# Nanobody mutations at the interface with a bacterial DUF1844 domain-containing protein

The target is a bacterial DUF1844 domain-containing protein.

Target sequence: MTDESYTEKQLFDMLISQSVYGVWIALGKMKNPVTDTTEVDLRSASLQIDMLEMINSRMEASLDENEKQYIDKILSELKMNFVEEEKKEEHSNDDTENKK

Starting nanobody, numbered sequentially along the chain: QVQLVESGGGLVQAGGSLRLSCAASGFTLRDYFAHWYRQAPGKEREWVAAINDDGDKTHYADSVKGRFTISRDNAKNTVYLQMNSLKPEDTAVYYCNVAKLYGAHPTEEYWGQGTQVTVSS

Here is the predicted structure of the unmutated complex.
């Protein structure tokens, strides 16, 4: 740790990977390494997906085309799994998203 | 003028197949997540299937998994629902829904007017 510095690109890749892992854990698709359990926490998943999208949006000018496509694709996948978990819990009974 | 129009519904015998289409006009579906919902008489509307914006991820309600397939053709600006091994319980009005998402939140959302599917025993 004291002598092997990471490049900026390596640090960015690590940050994205950690964020993606956090979403998978919150979606119950991976075990939580601290608790050794699989739990769905949709509020945590939603927040982490929002944060990852915010990070991607702020970094847009700095990403090359391959990085943009990769992050867009992983975000699409994470959002899709969020939708699946939300529907399993039958979160909404409203017909058009209206809330009471 | 933005529209989603479902088509392909009809009357079919149990065990049969139908293919529903949801065609968009006035906007491009490429950046939208798409869903099919259905509503039987006297019941709450239920989600049936979802497909992401580039079409490589899909999810299904347990009641239709293995029988229904959602797909999209972005060049034709259309989403499809292939319904096989139809059961009387699949009788409903089927609705197409599309949403552009920021994070987990819809920022633009459109609904079609629905198409009737009737499965006779």
């Amino acid at each position: 740790m004291t002598d092997e510095s990471y490049t900026e690109k390596q640090l960015f890749d690590m940050l994205i990977s950690q964020s993606v892992y956090g979403v998978w854990i919150a979606l119950g698709k991976m075990k939580n390494p601290v608790t050794d359990t699989t739990e769905v926490d949709l509020r945590s998943a939603s927040l982490q997906i929002d944060m990852l999208e915010m990070i991607n949006s702020r970094m847009e000018a700095s990403l090359d085309e391959n990085e943009k496509q990769y992050i867009d694709k992983i975000l699409s996948e994470l959002k899709m799994n969020f939708v699946e978990e939300e529907k399993k819990e039958e979160h909404s009974n409203d017909d058009t998203e209206n809330k009471k | 003028q933005v529209q989603l129009v479902e088509s392909g519904g009809g009357l079919v015998q149990a065990g049969g197949s139908l293919r529903l289409s949801c065609a968009a006009s006035g906007f491009t579906l490429r950046d939208y997540f798409a869903h099919w919902y259905r509503q039987a008489p006297g019941k709450e509307r239920e989600w049936v299937a979802a497909i992401n914006d580039d079409g490589d991820k899909t999810h299904y309600a347990d009641s239709v998994k293995g029988r229904f397939t959602i797909s999209r053709d972005n060049a034709k600006n259309t989403v499809y629902l292939q319904m096989n091994s139809l059961k009387p319980e699949d009788t409903a009005v089927y609705y197409c829904n599309v949403a552009k998402l920021y994070g987990a939140h819809p920022t633009e959302e459109y609904w079609g007017q629905g198409t009737q599917v009737t499965v006779s025993s």

All structures and binding changes are computed rather than measured, and reflect how a structure prediction model judges each variant's interface.

## CDR2 and CDR3 at the target's charged residues

The first variant combines D56R, K57S and G103Y, and it ranks lower than the starting nanobody, which remains the parent sequence. In the parent, binder D56 and K57 form salt bridges with target K73 and E77, while the G103 backbone hydrogen-bonds to target E53. The variant cannot be placed reliably on the target. Reversed charge, lost charge and added bulk are all possible causes.

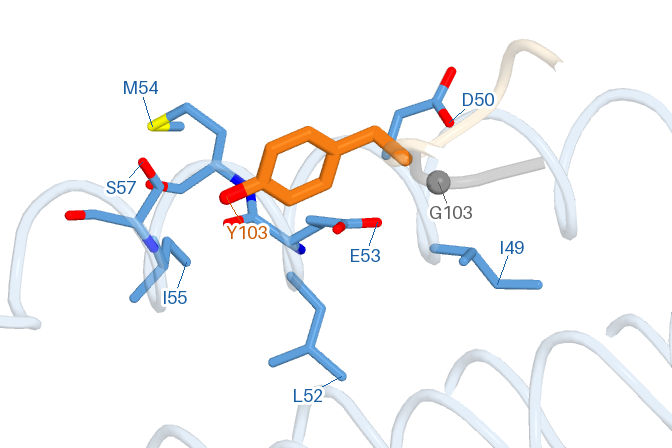
G103Y overlaid on the parent's pose near target D50 and E53, with the old side chain in gray, the new one in orange and target residues in blue. Only one of the repeated predictions is pictured each time, with dashes for its possible hydrogen bonds; the text counts only contacts that most of the models share.

With T58F and G103V, the modelled interface deteriorates. Binder T58 only grazes target M80, whereas G103 brings its backbone up to target E53. Branched valine may restrict a conformation that glycine allows, but the binding geometry is uncertain and the phenylalanine could also be responsible.

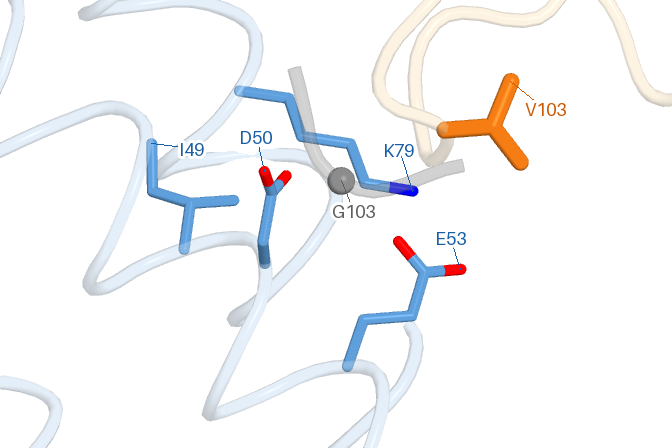
G103V overlaid on the parent's pose, with target I49, D50, E53 and K79.

Y102K alone is predicted to be damaging. The binder's tyrosine lies against target E53, and although lysine could in principle pair with that glutamate, no dependable complex emerges. In this parent, the ring's packing may matter more than a complementary charge.

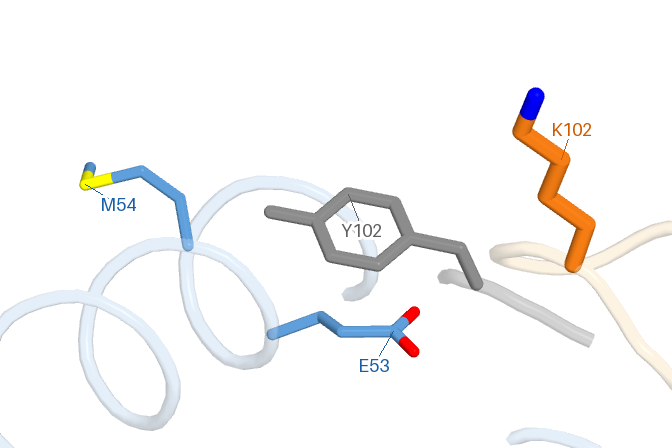
Y102K beside target E53 and M54.

The pair K57R and H105V underperforms in silico. Arginine preserves the charge that binder K57 offers target E77, but valine cannot reproduce the side-chain hydrogen bonding available to H105, which bonds to target D50. That loss is a plausible cause, though the pair is not separated and its pose is unresolved.

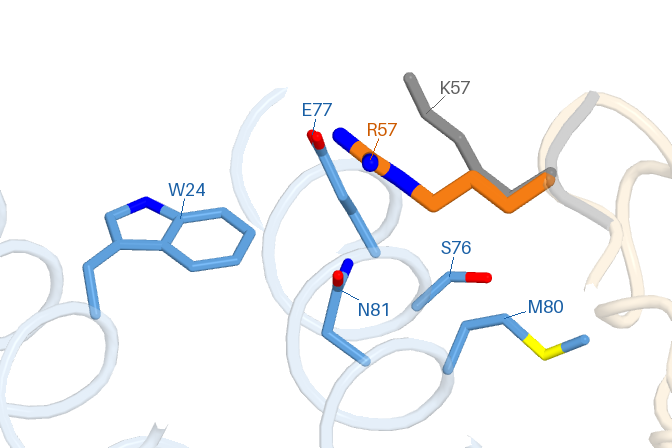
K57R overlaid on the parent's pose near target E77 and M80.

## The surface around target M80

A variant carrying I51R, H59Y and L101F is a poorer predicted binder. In the parent, binder I51 brushes target M80, H59 rests on and hydrogen-bonds to target E84, and L101 meets target K79 through packing and a backbone hydrogen bond. All three replacements are larger, so crowding may explain why the model finds no convincing arrangement.

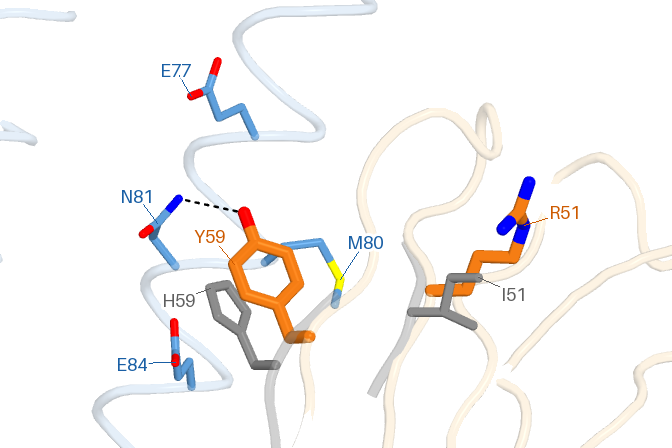
H59Y and I51R with target E77, M80, N81 and E84.

I51V by itself is predicted to be tolerated, ranking about level with the parent sequence, and is not adopted. Valine touches target M80 as lightly as isoleucine does, which suggests that the extra methylene contributes little.

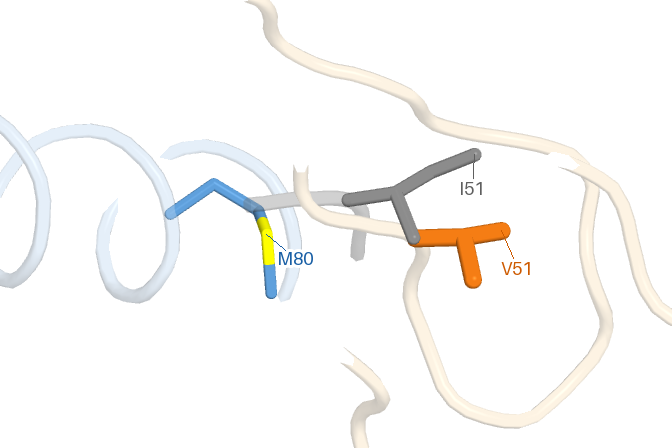
I51V next to target M80.

Together, K57D, Y102F and E109I rank lower. Binder K57 lies across target E77 and M80, and aspartate would turn its attraction to E77 into repulsion. Y102F retains the ring that meets target E53, and binder E109 has no persistent target contact. Charge reversal is the readiest explanation, but it is not isolated and the variant has no trustworthy pose.

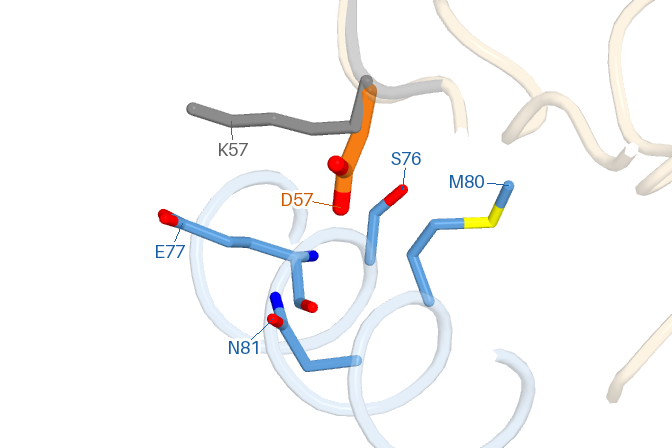
K57D overlaid on the parent's pose near target E77 and M80.

The modelled interface also deteriorates with F33H, I51L and L101I. Binder F33 covers target S76, K79 and M80, with L101 also against K79 and I51 at the edge of M80. A smaller, more polar ring and two reshaped aliphatic side chains may fit this patch less well, although the complex is too uncertain to show how.

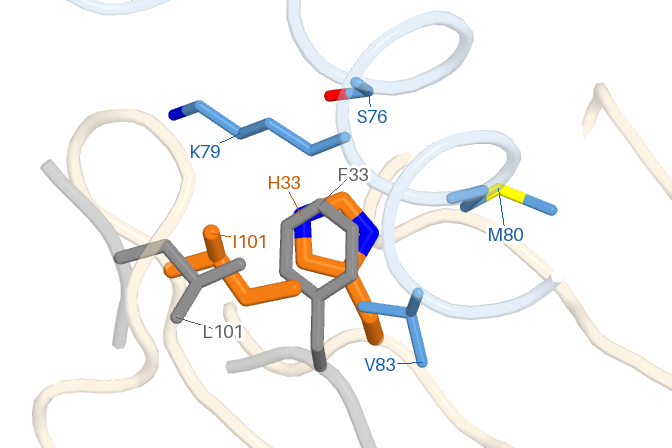
F33H and L101I with target S76, K79, M80 and V83.

D54N, T58H and G103A are collectively predicted to be damaging. Asparagine removes the charge behind binder D54's salt bridge to target K73, histidine enlarges a residue at the fringe of target M80, and alanine adds a methyl where the binder backbone meets target E53. The variant does not settle into a credible pose, and any of the three could contribute.

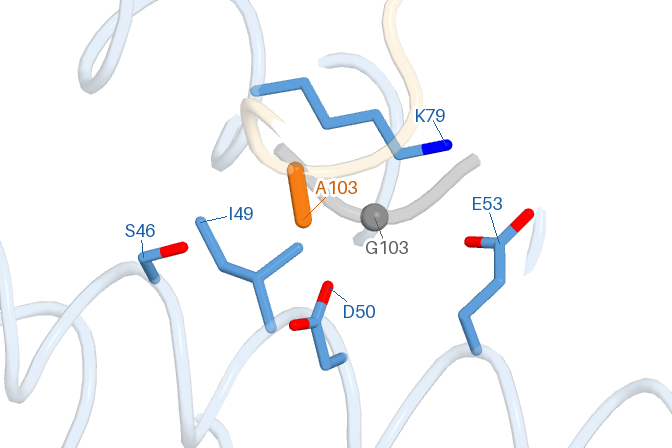
G103A near target I49, D50, E53 and K79.

The combination of I51V, K57L and A99I outperforms in silico and becomes the parent sequence. Binder L57 gives up the salt bridge to target E77 but still packs on E77 and M80, where leucine suits the methionine and the glutamate's aliphatic stem. V51 still skims M80, and position 99 has no lasting target contact before or after.

Elsewhere, binder A104 gains contact with target I49. Binder W47 and A50 lose their packing on target K87 and M80, respectively, and L101 loses its backbone bond to target K79. Since I51V alone is neutral, the gain probably involves K57L, A99I or both.

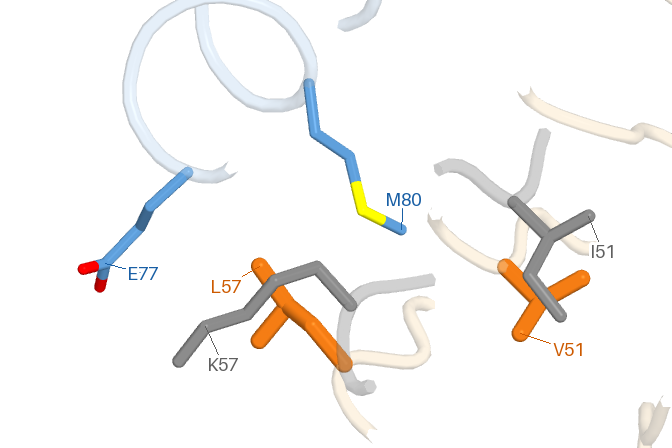
K57L and I51V against target E77 and M80.

## CDR2 at target S76 and K73

D53E is predicted to be advantageous and is carried forward. Binder D53 hydrogen-bonds to target S76 in the starting nanobody, but only just reaches it in the current parent. Glutamate restores the bond, probably because its additional methylene brings the same carboxylate within range of the serine hydroxyl.

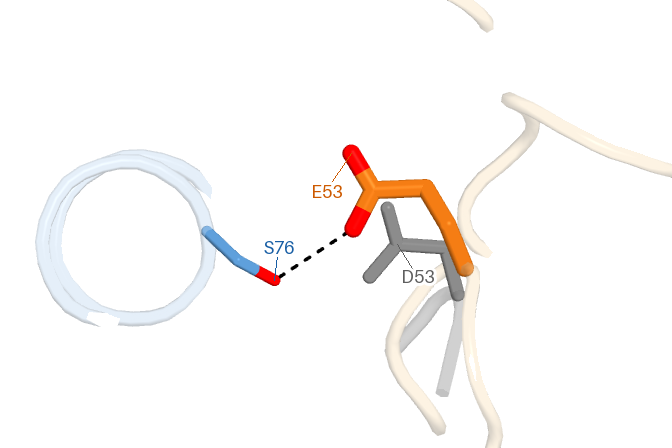
D53E beside target S76.

D56N gives a poorer predicted binder. Binder D56 packs against target K73 and forms a salt bridge with it, whereas asparagine makes only glancing contact. The neighboring salt bridge from binder D54 to K73 disappears too. Because the two side chains are similar in size, the negative charge appears to be what holds this lysine.

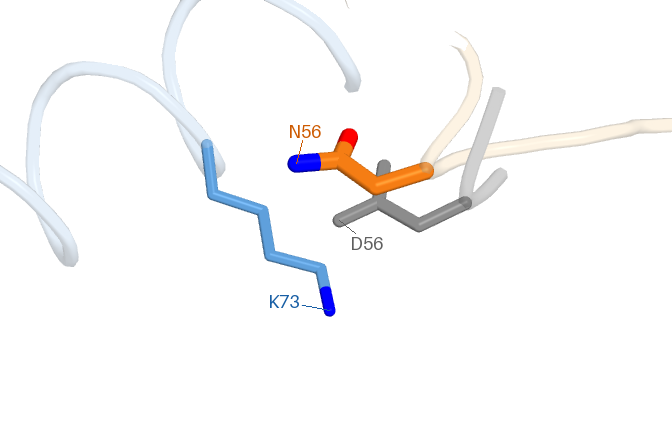
D56N beside target K73.

D56R, now on its own, ranks lower than the parent sequence. Arginine keeps no stable contact with the target, and the bridges from binder D54 and D56 to target K73 are again both lost. As with asparagine, the likely cause is removal of the acid, here perhaps with added repulsion between positive charges.

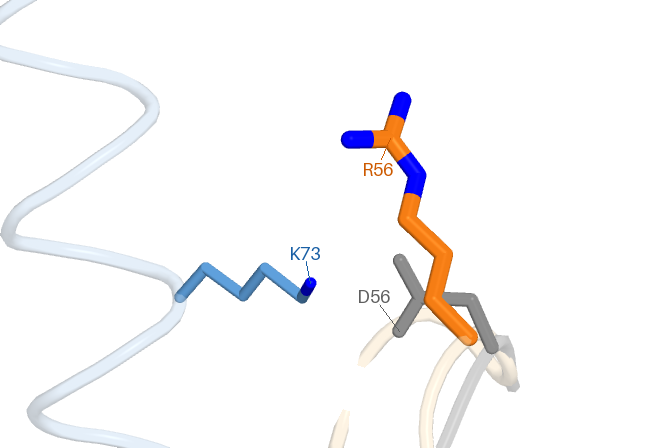
D56R beside target K73.

## Contacts from target S46 to E84

With N52H, E53Q and G103N in the binder, the modelled interface deteriorates sharply. Binder N52 and E53 both hydrogen-bond to target S76, while the G103 backbone bonds to the target's own E53. The replacements are all polar, yet no reliable complex forms in the model. These bonds may depend on precise geometry, though the individual effects are unknown.

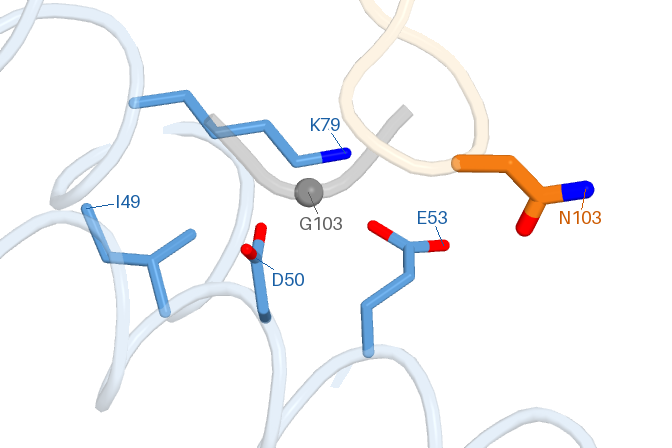
G103N overlaid on the parent's pose, with target I49, D50, E53 and K79.

The set D56P, Y102M and G103S ranks far lower. Proline removes the acid facing target K73 and constrains the CDR2 backbone. Methionine replaces the ring on target E53, and serine adds a side chain at the glycine bonded to that same residue. No pose is well supported. The other mutations at binder D56 suggest that losing its charge accounts for some of the decline.

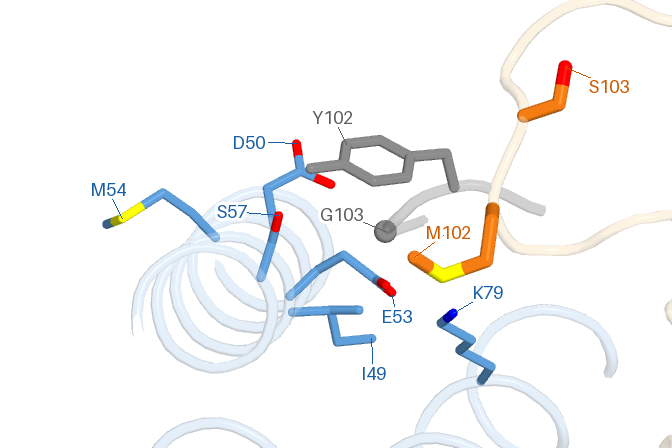
Y102M and G103S overlaid on the parent's pose near target D50, E53 and M54.

H59T underperforms in silico. Threonine retains the binder histidine's packing on target M80 and E84 but loses the hydrogen bond to E84, presumably because it is too short. Binder L101 also loses contact with target V83. Packing alone therefore seems insufficient at position 59.

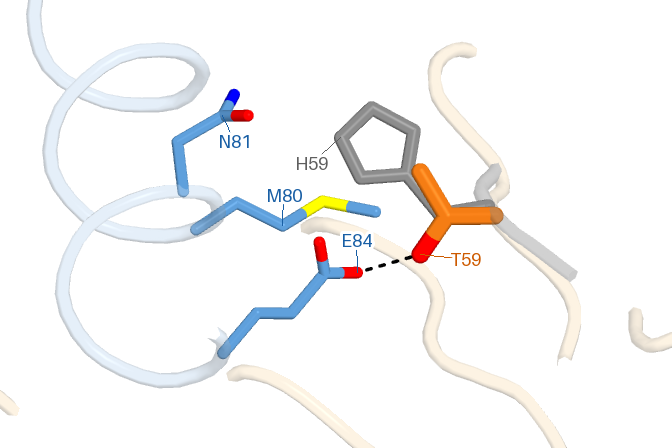
H59T with target M80, N81 and E84.

A104W is predicted to be severely damaging. Binder A104 nestles against target S46, I49 and F82, while its backbone hydrogen-bonds to target D50. With tryptophan, the model cannot position the nanobody with confidence. A site that fits a methyl group probably has no room for an indole, however hydrophobic its lining.

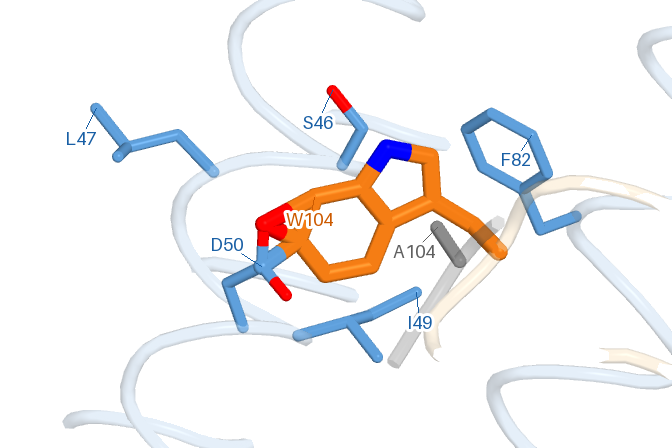
A104W among target S46, I49, D50 and F82.

Y102K paired with P106V ranks higher and becomes the parent sequence. Binder K102 trades tyrosine's packing on target E53 for light contact with target D50 and E53, without a salt bridge. Position 106 has no sustained target contact as either residue, but binder I99 now packs on target V83.

Y102K alone is unfavorable in the starting nanobody, so its effect may depend on P106V or on the mutations adopted since. Replacing proline could let CDR3 settle differently, but the contacts do not establish the source of the gain.

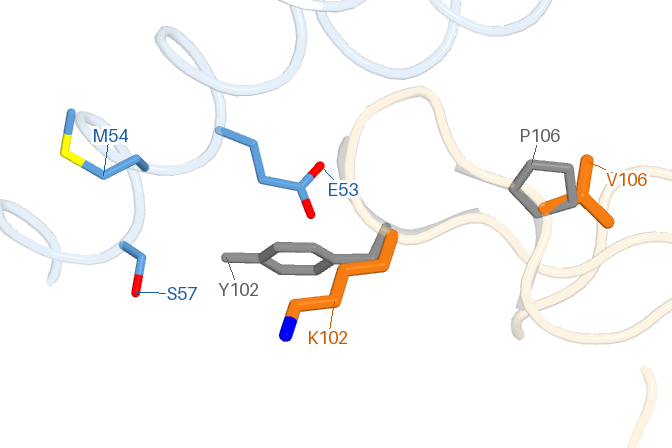
Y102K and P106V near target E53, M54 and S57.

## What the target asks of a binder

The best design overall carries I51V, D53E, K57L, A99I, Y102K and P106V. It ranks far higher than the starting nanobody, and its interface is predicted with confidence.

Final sequence: QVQLVESGGGLVQAGGSLRLSCAASGFTLRDYFAHWYRQAPGKEREWVAAVNEDGDLTHYADSVKGRFTISRDNAKNTVYLQMNSLKPEDTAVYYCNVIKLKGAHVTEEYWGQGTQVTVSS

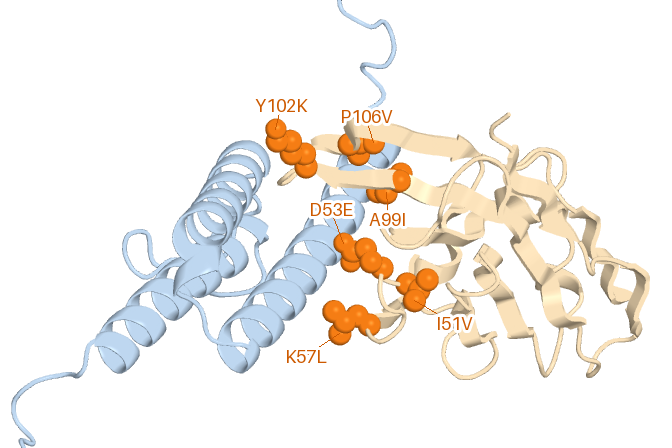
The final complex, with the target in pale blue, the binder in pale orange and side chains that differ from the start as orange spheres.

The predictions favor nonpolar cover for the helical surface around target K79, M80 and V83. Binder F33 lies on K79 and M80, L57 on M80 and the adjacent E77, L101 on K79 and V83, and I99 on V83. A salt bridge to target E77 appears dispensable. At the margin, framework residues W47 and E44 rest on target E84 and H91.

Around this patch, the predictions favor polar side chains with suitable charge and reach. These are an acid at binder position 56 for target K73, asparagine at 52 and glutamate at 53 for target S76, and histidine at 59 for target E84. Binder H105 bonds to target D50, although its contribution is never tested alone.

In CDR3, the predictions favor small residues where the backbone meets the target: G103 at target E53, and A104 at target D50 and the S46, I49 and F82 site. Every variant that replaces G103 ranks lower, but each carries other mutations, so the case for glycine is suggestive. Lysine at binder position 102 is supported only alongside V106 and the other retained mutations. The clearest changes to avoid, by these predictions, are a bulky side chain at binder position 104, loss of the negative charge at 56 and loss of the hydrogen bond from 59.